# Minibinder against an HPt domain-containing protein: what each mutation does at the interface

The target is an HPt domain-containing protein from Pseudoalteromonas.

Target sequence: MIDKKVFAQLSYDVGEELALQLLSVYVTESREQIKELAISDSLDAIQYLAHILKSNSSSFGACLLAQKCELIEMTAKHHDIKLCELTPLIEKATTLAEQAFSDAIKLIVSKQANHS

Starting minibinder: PSRAARVIAIIIKILIKFLIDKIDLEIHPYKKGGNEESIAEFIGKIKSIVKSYIKKIISLIKFLFDEEDGEEEEEE

Predicted starting complex, target first:
């Protein structure tokens, strides 16, 4: 889900059309990153991808995804963690990401449809 | 201090971060498939990514100035 306050602030700062363009870039890049995260077999890769996803998701108001990615990043950094312990967290992050992307796409499409 | 200058800074900041992240992911040692491409194909991919984002930055900045409704003289 996209936090309406975060996106409204971006829209106020740069204008709605530019904010939607930036949101589209977020969806495109983050969709690829979540796919890489989901197939990763390296703790280093998981940490790196989760960090990037957390940072960008916070900036665009995908707050639930950002929270899950922070948990993934922190979990992957510590102790004798095994990849199998991260699998359910990554699956949840994938679900949250698709929900956020769906919400973002609805925003983008809705504004284009109001173009008259 | 102009709103246009502030908007441009935000656009650049956001898009440059995406660009850097994308390049870092292509270069990072964990990147699968990197050694299976030719070096020329890999470098071409990086160049394409950079050009795409630079074009996007320029396009959005031009859109800002082509928006006659909200922008007049932004001089201080």
């Amino acid at each position: 889900m996209i936090d309406k306050k975060v996106f409204a602030q971006l829209s106020y700062d740069v204008g709605e059309e530019l904010a939607l363009q930036l949101l589209s870039v977020y969806v495109t890049e983050s969709r690829e990153q979540i796919k890489e995260l989901a197939i990763s077999d390296s703790l280093d890769a998981i940490q790196y991808l989760a960090h990037i996803l957390k940072s960008n998701s916070s900036s665009f108001g995908a707050c639930l995804l950002a929270q899950k990615c922070e948990l993934i990043e922190m979990t992957a950094k510590h102790h004798d963690i095994k990849l199998c312990e991260l699998t359910p967290l990554i699956e949840k992050a994938t679900t949250l990401a698709e929900q956020a992307f769906s919400d973002a796409i609805k925003l983008i499409v809705s504004k284009q449809a109001n173009h008259s | 201090p102009s709103r246009a200058a502030r908007v441009i800074a935000i656009i650049i900041k956001i898009l440059i971060k995406f660009l850097i992240d994308k390049i870092d992911l292509e270069i990072h040692p964990y990147k699968k498939g990197g050694n299976e491409e030719s070096i020329a194909e890999f470098i071409g991919k990086i160049k394409s990514i950079v050009k795409s984002y630079i074009k996007k930055i320029i396009s959005l900045i031009k859109f800002l100035f082509d928006e006659e409704d909200g922008e007049e003289e932004e001089e201080e």

Every structure and every outcome below is a computational prediction; none of it has been measured in the lab.

## 1. R3L, D21N, L25Y, F63W

This variant mutates three positions on binder helix 1 and one, Phe63, on helix 3. It ranks far worse than the starting design, which remains the current lead.

In the lead, Arg3 hydrogen-bonds to the backbone of target Tyr12, Asp21 touches Ile52 and hydrogen-bonds to Asn56, Leu25 sits among Gln33, Tyr48, Leu49 and Ile52, and Phe63 lies against Glu17 and Leu18. With the mutations, the model no longer places the binder reliably, so there are no new contacts to interpret. One plausible factor is Tyr25, which brings more bulk and a polar hydroxyl to a largely nonpolar site, but four changes arrive together and none can be singled out.

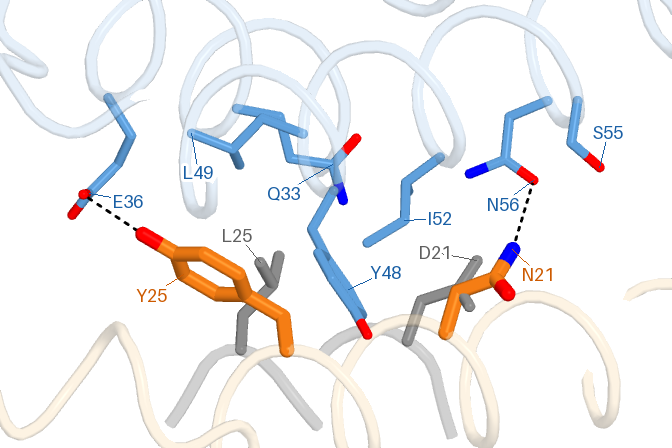
Close-up of L25Y and D21N near target residues Gln33, Tyr48, Leu49, Ile52 and Asn56, with the old side chains gray, the new ones orange and the target's residues blue. Throughout, dashed lines are the polar contacts of just the one model drawn; the text counts only contacts that most of the models share.

## 2. L25I, L60M

Here one nonpolar side chain replaces another at two places, Leu25 on helix 1 and Leu60 on helix 3. The pair is predicted to be beneficial, and this variant becomes the current lead.

Ile25 still touches target Gln33, Leu49 and Ile52 but gives up Tyr48. Met60 keeps all three of Leu60's neighbors: Leu18, Gln21 and Leu22. Arg3 also loses its hydrogen bond to the Tyr12 backbone. The contact list therefore gets slightly shorter while the ranking improves, and the contacts don't explain the gain. What they do show is that both sites remain nonpolar and occupied.

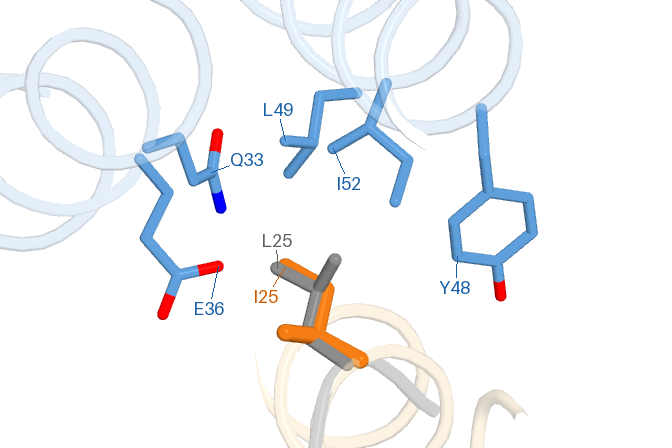
Close-up of L25I beside target residues Gln33, Tyr48, Leu49 and Ile52.

## 3. F18L, K31R

F18L trims a large aromatic on helix 1, and K31R exchanges one positive side chain for another on helix 2. Together they are predicted to be neutral, so the current lead stays.

Phe18 reaches five target residues: Val25, Tyr26, Glu29, Asn56 and Phe60. Leu18, being smaller, keeps only Val25 and Asn56. Arg31 preserves the salt bridge to target Glu36, as expected from its matching charge. The loss of contacts around position 18 has no visible cost in the ranking, though a small effect from one mutation could be hidden by the other.

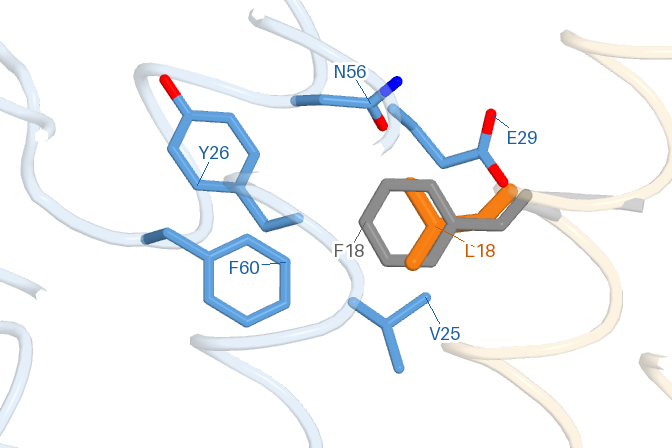
Close-up of F18L with target residues Val25, Tyr26, Glu29, Asn56 and Phe60.

## 4. I10T, D24E, Y30H, F63K

Four mutations are spread over all three helices: I10T and D24E on helix 1, Y30H on helix 2 and F63K on helix 3. The variant ranks about level with the current lead and is not carried forward.

Thr10 keeps target Val14 but drops Asp13. Glu24 still lies against Tyr48 and adds a hydrogen bond to it from the binder's backbone. His30 loses Tyr30's hydrogen bond to Glu36 and its contact with Leu49, leaving only a light touch on Asp41 and Ala45. Lys63, by contrast, stays beside Glu17 and Leu18, reaches Gln21 and forms a salt bridge with Glu17, a natural match of opposite charges. Gains and losses may cancel here.

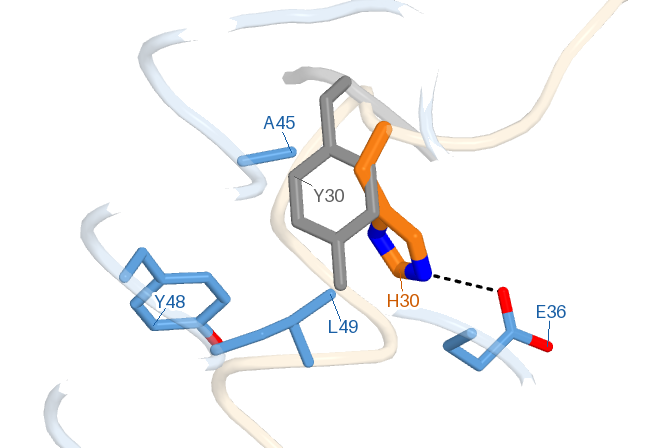
Close-up of Y30H near target residues Glu36, Ala45, Tyr48 and Leu49.

## 5. R3Y, D21S

Both mutations fall on helix 1, at its start and further along. The variant ranks worse, and the current lead is unchanged.

Position 3 contributes little either way: Arg3 only grazes target Gly15, and Tyr3 makes similarly light contact with Asp13, Val14 and Gly15. The clearer change is at position 21, where Ser21 still touches Ile52 but loses Asp21's hydrogen bond to Asn56. Nearby, Lys17 shifts its hydrogen bond from Asn56 to Ser59. A likely reason for the drop is that serine is too short to replace aspartate's polar contact, although R3Y may also play a part.

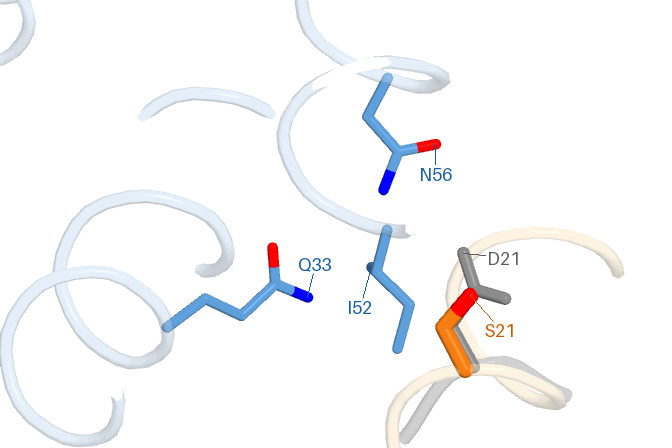
Close-up of D21S beside target residues Gln33, Ile52 and Asn56.

## 6. D24E, E71D

These two mutations each swap one acidic residue for the other, at position 24 on helix 1 and at position 71 in a loop. The result is predicted to be neutral, and the current lead holds.

Asp24 lies against target Tyr48. Glu24 does the same and adds a hydrogen bond to it. Residue 71 has no lasting contact with the target before or after. The extra hydrogen bond brings no visible benefit, a reminder that one more contact doesn't guarantee a better ranking.

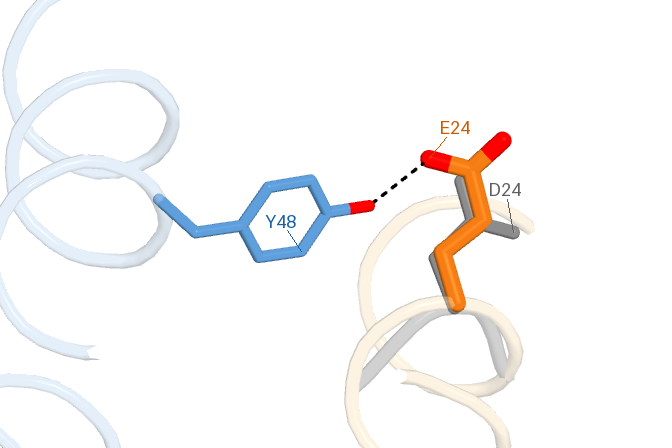
Close-up of D24E beside target residue Tyr48.

## 7. I25L, E67N

I25L restores the original leucine on helix 1, while E67N removes a negative charge on helix 3. No meaningful change is predicted, so the current lead keeps Ile25.

Leu25 touches the same target residues as Ile25: Gln33, Leu49 and Ile52. Position 67 makes no steady contact in either version. Leucine and isoleucine are similar in size and equally nonpolar, which probably explains why this site accepts both.

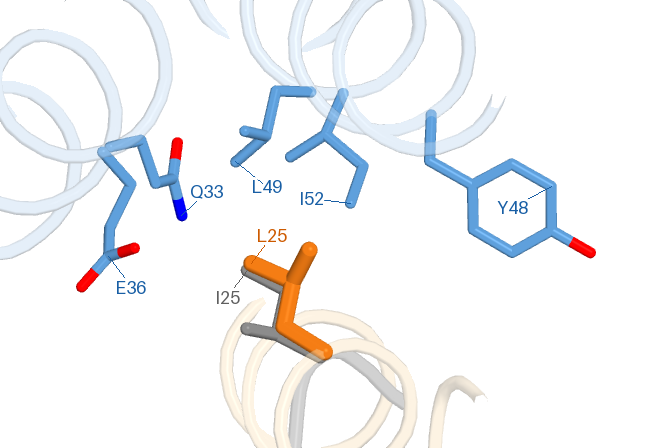
Close-up of I25L with target residues Gln33, Tyr48, Leu49 and Ile52.

## 8. I14M, H28M

Methionine is introduced twice, at position 14 on helix 1 and at position 28 in the loop after it. This variant is also predicted to be neutral and is set aside.

Met14 keeps target Leu22 and Phe60 and additionally reaches Leu10. Met28 keeps Tyr48 and adds Ala45. Against that, Tyr30 loses its contact with Leu49. Both sites seem able to hold a flexible nonpolar side chain, but the added contacts don't lift the ranking.

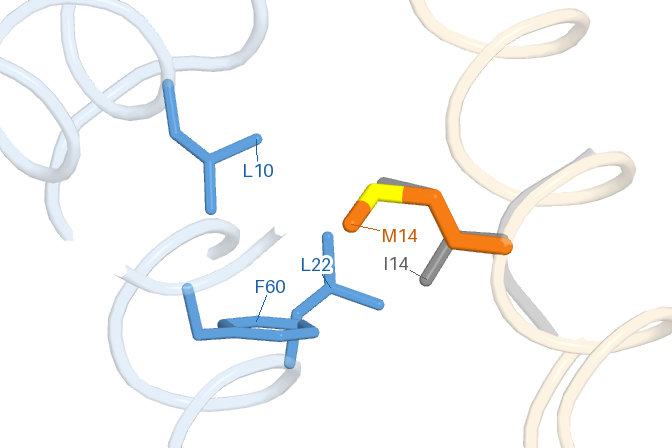
Close-up of I14M near target residues Leu10, Leu22 and Phe60.

## 9. I11F, Y30F, Y53F, E71L

Three positions become phenylalanine, one on each helix, and the loop residue Glu71 becomes leucine. The variant ranks far worse, leaving the current lead in place.

Phe11 gains firmer contact with target Leu18. Phe30 loses Tyr30's hydrogen bond to Glu36 and its contact with Leu49, but picks up Tyr48. Phe53 loses both the hydrogen bond to Glu29 and the contact with Val25. Residue 71 doesn't steadily touch the target. Two polar links to target glutamates disappear because phenylalanine has no hydroxyl, and this may contribute. Still, Y30H also loses the Glu36 bond in a neutral variant, so the contacts don't fully explain so large a drop.

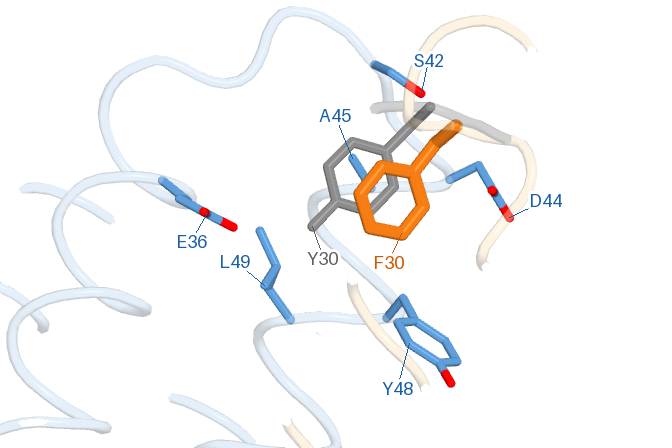
Close-up of Y30F among target residues Glu36, Ala45, Tyr48 and Leu49.

## 10. D21S, Y30F, K56G, F63L

This variant combines D21S on helix 1, Y30F on helix 2, and K56G and F63L on helix 3. It is predicted to be deleterious, and the current lead remains.

Ser21 again loses the hydrogen bond to target Asn56 and now makes only light contact with Gln33, Tyr48 and Ile52. Phe30 gives up the bond to Glu36 while keeping Ala45 and Leu49 and adding Tyr48. Gly56, with no side chain, can't maintain Lys56's contact with Val25. Leu63 keeps Glu17 and Leu18 and gains Gln21. Elsewhere, Lys22 loses contact with Glu29, and Ile25 with Gln33 and Ile52. The losses outweigh the gains, but they can't be divided among the four mutations.

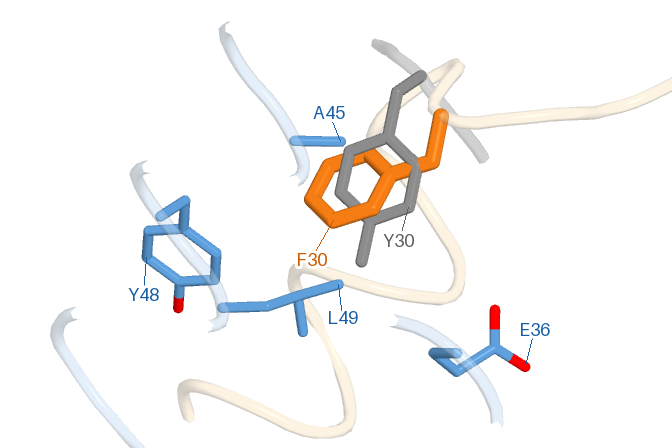
Close-up of Y30F with target residues Glu36, Ala45, Tyr48 and Leu49.

## 11. L15F, F18D, Y53W, K56Y

Two mutations sit on helix 1 (L15F, F18D) and two on helix 3 (Y53W, K56Y). The combination ranks far worse, so the current lead is kept.

In the lead, Leu15 lies against target Leu22 and Val25, Phe18 covers Val25, Tyr26, Glu29, Asn56 and Phe60, Tyr53 touches Val25 and hydrogen-bonds to Glu29, and Lys56 touches Val25. The variant has no dependable predicted placement, so its own contacts can't be read. F18D is a reasonable suspect, since it puts a negative charge in a mostly nonpolar area close to Glu29, but this variant doesn't isolate it.

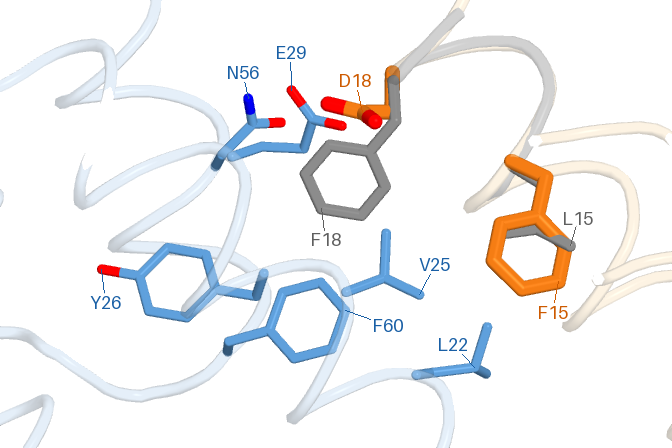
Close-up of F18D and L15F, with the variant laid onto the earlier design's pose, near target residues Leu22, Val25, Tyr26, Glu29, Asn56 and Phe60.

## 12. M60N, K62E

Both mutations are on helix 3: one makes a nonpolar residue polar, the other reverses a charge. The variant ranks worse than the current lead, which stays.

Met60 touches target Leu18, Gln21 and Leu22, whereas Asn60 retains only Leu18. Position 62 makes no steady contact in either form. The shorter, polar asparagine probably suits this leucine-lined site poorly, though an indirect effect of the charge reversal can't be excluded.

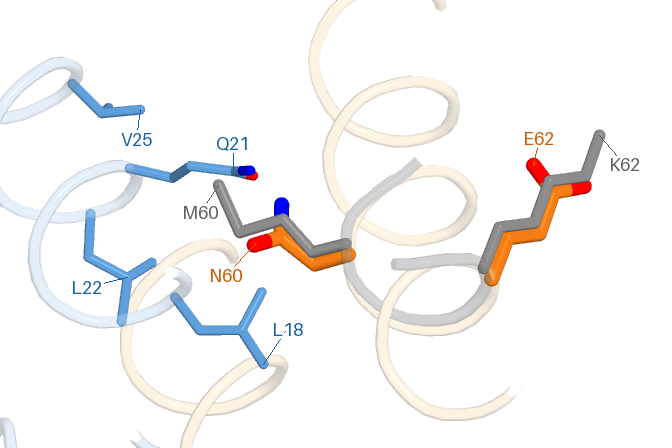
Close-up of M60N and K62E near target residues Leu18, Gln21 and Leu22.

## 13. K13R, D21Q, D24G, F63I

Three of these mutations lie on helix 1, and F63I lies on helix 3. The set is predicted to be beneficial and becomes the current lead, with all four changes carried forward.

Gln21 preserves both the contact with target Ile52 and the hydrogen bond to Asn56. Ile63 keeps Glu17 and Leu18 and adds Gln21. Gly24 barely reaches Tyr48, and residue 13 touches nothing steadily before or after. Ile11 gains Leu18, but Lys17 loses its bond to Asn56, Tyr30 loses Leu49 and Tyr53 loses Val25. With contacts moving both ways, the improvement isn't explained by them, and no single mutation earns the credit.

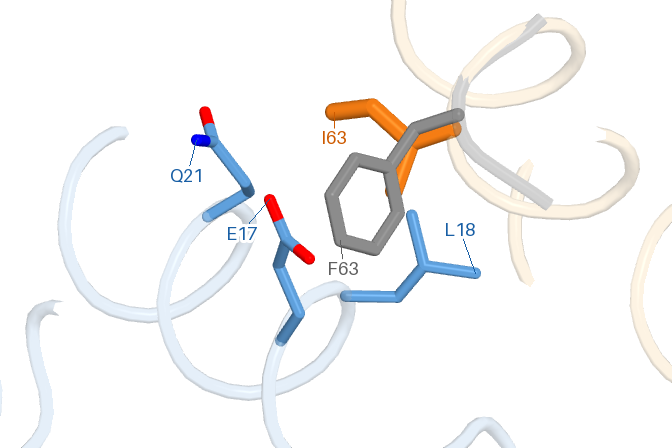
Close-up of F63I beside target residues Glu17, Leu18 and Gln21.

## 14. Q21V, K22Y, G24S, Y53R

Three neighboring helix 1 positions change along with Tyr53 on helix 3. This variant ranks far worse, and the current lead is retained.

Before the change, Gln21 touches target Ile52 and hydrogen-bonds to Asn56, Lys22 forms salt bridges with Glu29 and Glu32, Gly24 only skims Tyr48, and Tyr53 hydrogen-bonds to Glu29. Afterward, the predicted placement is too uncertain to interpret. Losing Lys22's positive charge opposite two glutamates is a plausible contributor, but the four effects remain tangled.

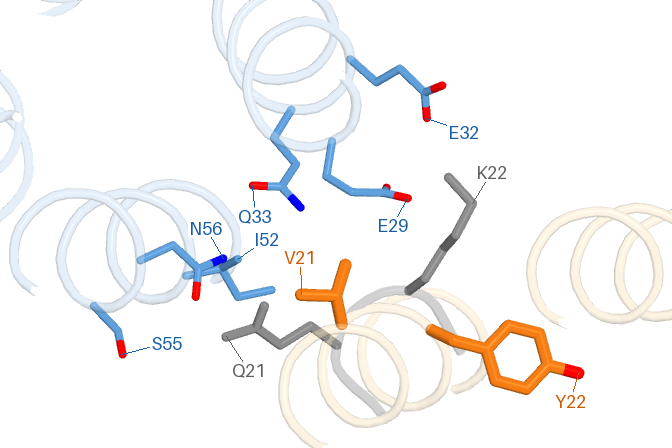
Close-up of Q21V and K22Y, with the variant laid onto the earlier design's pose, near target residues Glu29, Glu32, Ile52 and Asn56.

## 15. K32M, Y53F

K32M replaces a charged residue on helix 2, and Y53F removes a hydroxyl on helix 3. The outcome is predicted to be neutral, and the current lead doesn't change.

Position 32 has no steady target contact in either version. Phe53 loses Tyr53's hydrogen bond to target Glu29 but rests against the same residue. In this pairing, that hydrogen bond appears dispensable, which makes Y53F a less likely sole cause of the large drop seen with I11F, Y30F and E71L.

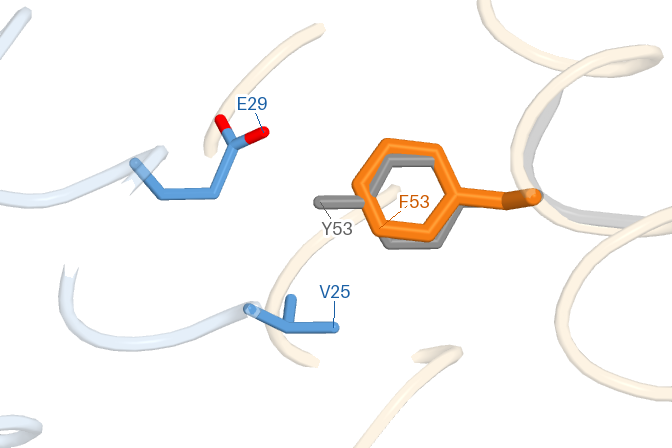
Close-up of Y53F near target residues Val25 and Glu29.

## 16. L15Y, K56A

L15Y enlarges a helix 1 side chain, while K56A shortens one on helix 3. Together they rank worse, so the current lead stands.

Tyr15 still touches target Leu22 and Val25, just as Leu15 does. Ala56 is too short to keep Lys56's contact with Val25. Ile11 also loses Leu18, and Lys22 loses its contact with Glu29. The lost reach at position 56 may matter, but Tyr15's added bulk could be responsible for some of the decline.

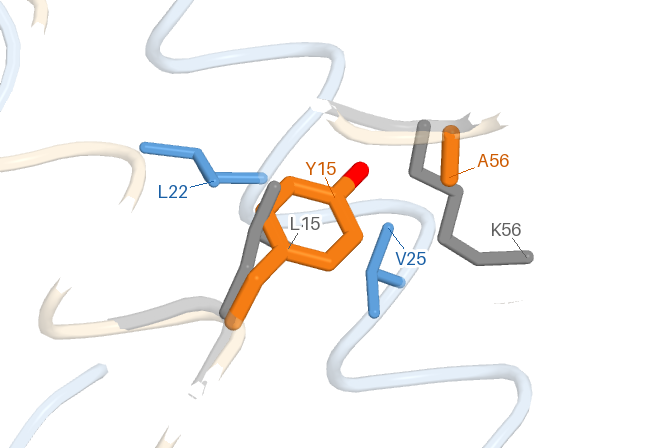
Close-up of L15Y and K56A near target residues Leu22 and Val25.

## 17. K17H, K56H

Histidine replaces lysine on helix 1 and on helix 3. The variant is predicted to be neutral and isn't carried forward.

His17 loses Lys17's hydrogen bond to target Ser55 and makes only light contact with Ser55 and Asn56. His56 keeps the contact with Val25, and Tyr53 regains its own contact with that residue. Position 56 evidently doesn't need lysine in particular. The weaker contact at position 17 either matters little or is offset.

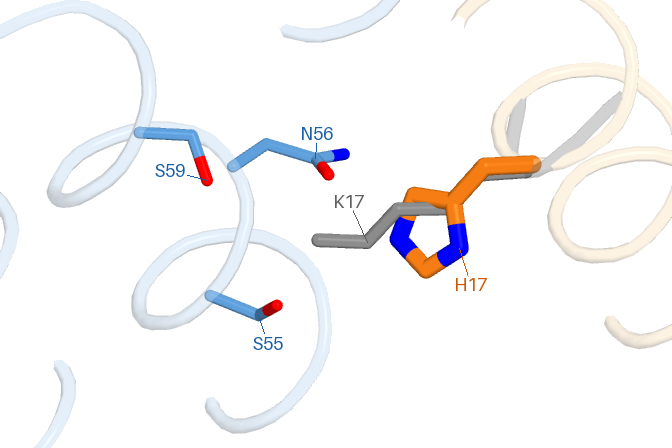
Close-up of K17H near target residues Ser55, Asn56 and Ser59.

## The best design and what this target wants

The best design overall is the lead from variant 13, carrying L25I, L60M, K13R, D21Q, D24G and F63I. It is predicted to rank far better than the starting design.

Final minibinder: PSRAARVIAIIIRILIKFLIQKIGIEIHPYKKGGNEESIAEFIGKIKSIVKSYIKKIISMIKILFDEEDGEEEEEE

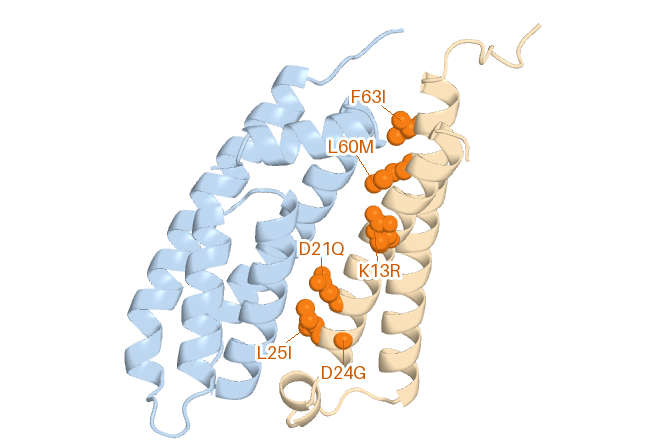
The whole final complex, with the target pale blue, the binder pale orange and the side chains that differ from the start shown as orange spheres.

The predictions favor a nonpolar core on the binder. Positions 14, 15, 18, 25 and 60 face target residues such as Leu18, Leu22, Val25, Leu49, Ile52 and Phe60. Leucine and isoleucine are interchangeable at 25, methionine is accepted at 14 and 60, and leucine is tolerated at 18. Asparagine at 60 is best avoided. Aspartate at 18, tyrosine at 25 and larger aromatics at 15 appear only in losing combinations, so the case against them is suggestive.

At position 21, favor a side chain that keeps both Ile52 and the hydrogen bond to Asn56, as aspartate and glutamine do. Serine loses that bond and ranks worse both times, though always with other mutations.

Positive charge suits the target's acidic patch: Lys22 faces Glu29 and Glu32, and lysine or arginine at 31 pairs with Glu36. Replacing Lys22 is a risk, though it is tested only within a losing group.

Other positions are more forgiving. Position 63 accepts isoleucine or lysine in variants that hold or gain rank, and position 24 doesn't need its acidic side chain. At 56, lysine and histidine both reach Val25, while alanine and glycine don't and occur only in worse variants. Finally, don't simply count contacts: both improvements come without a clear net gain in them.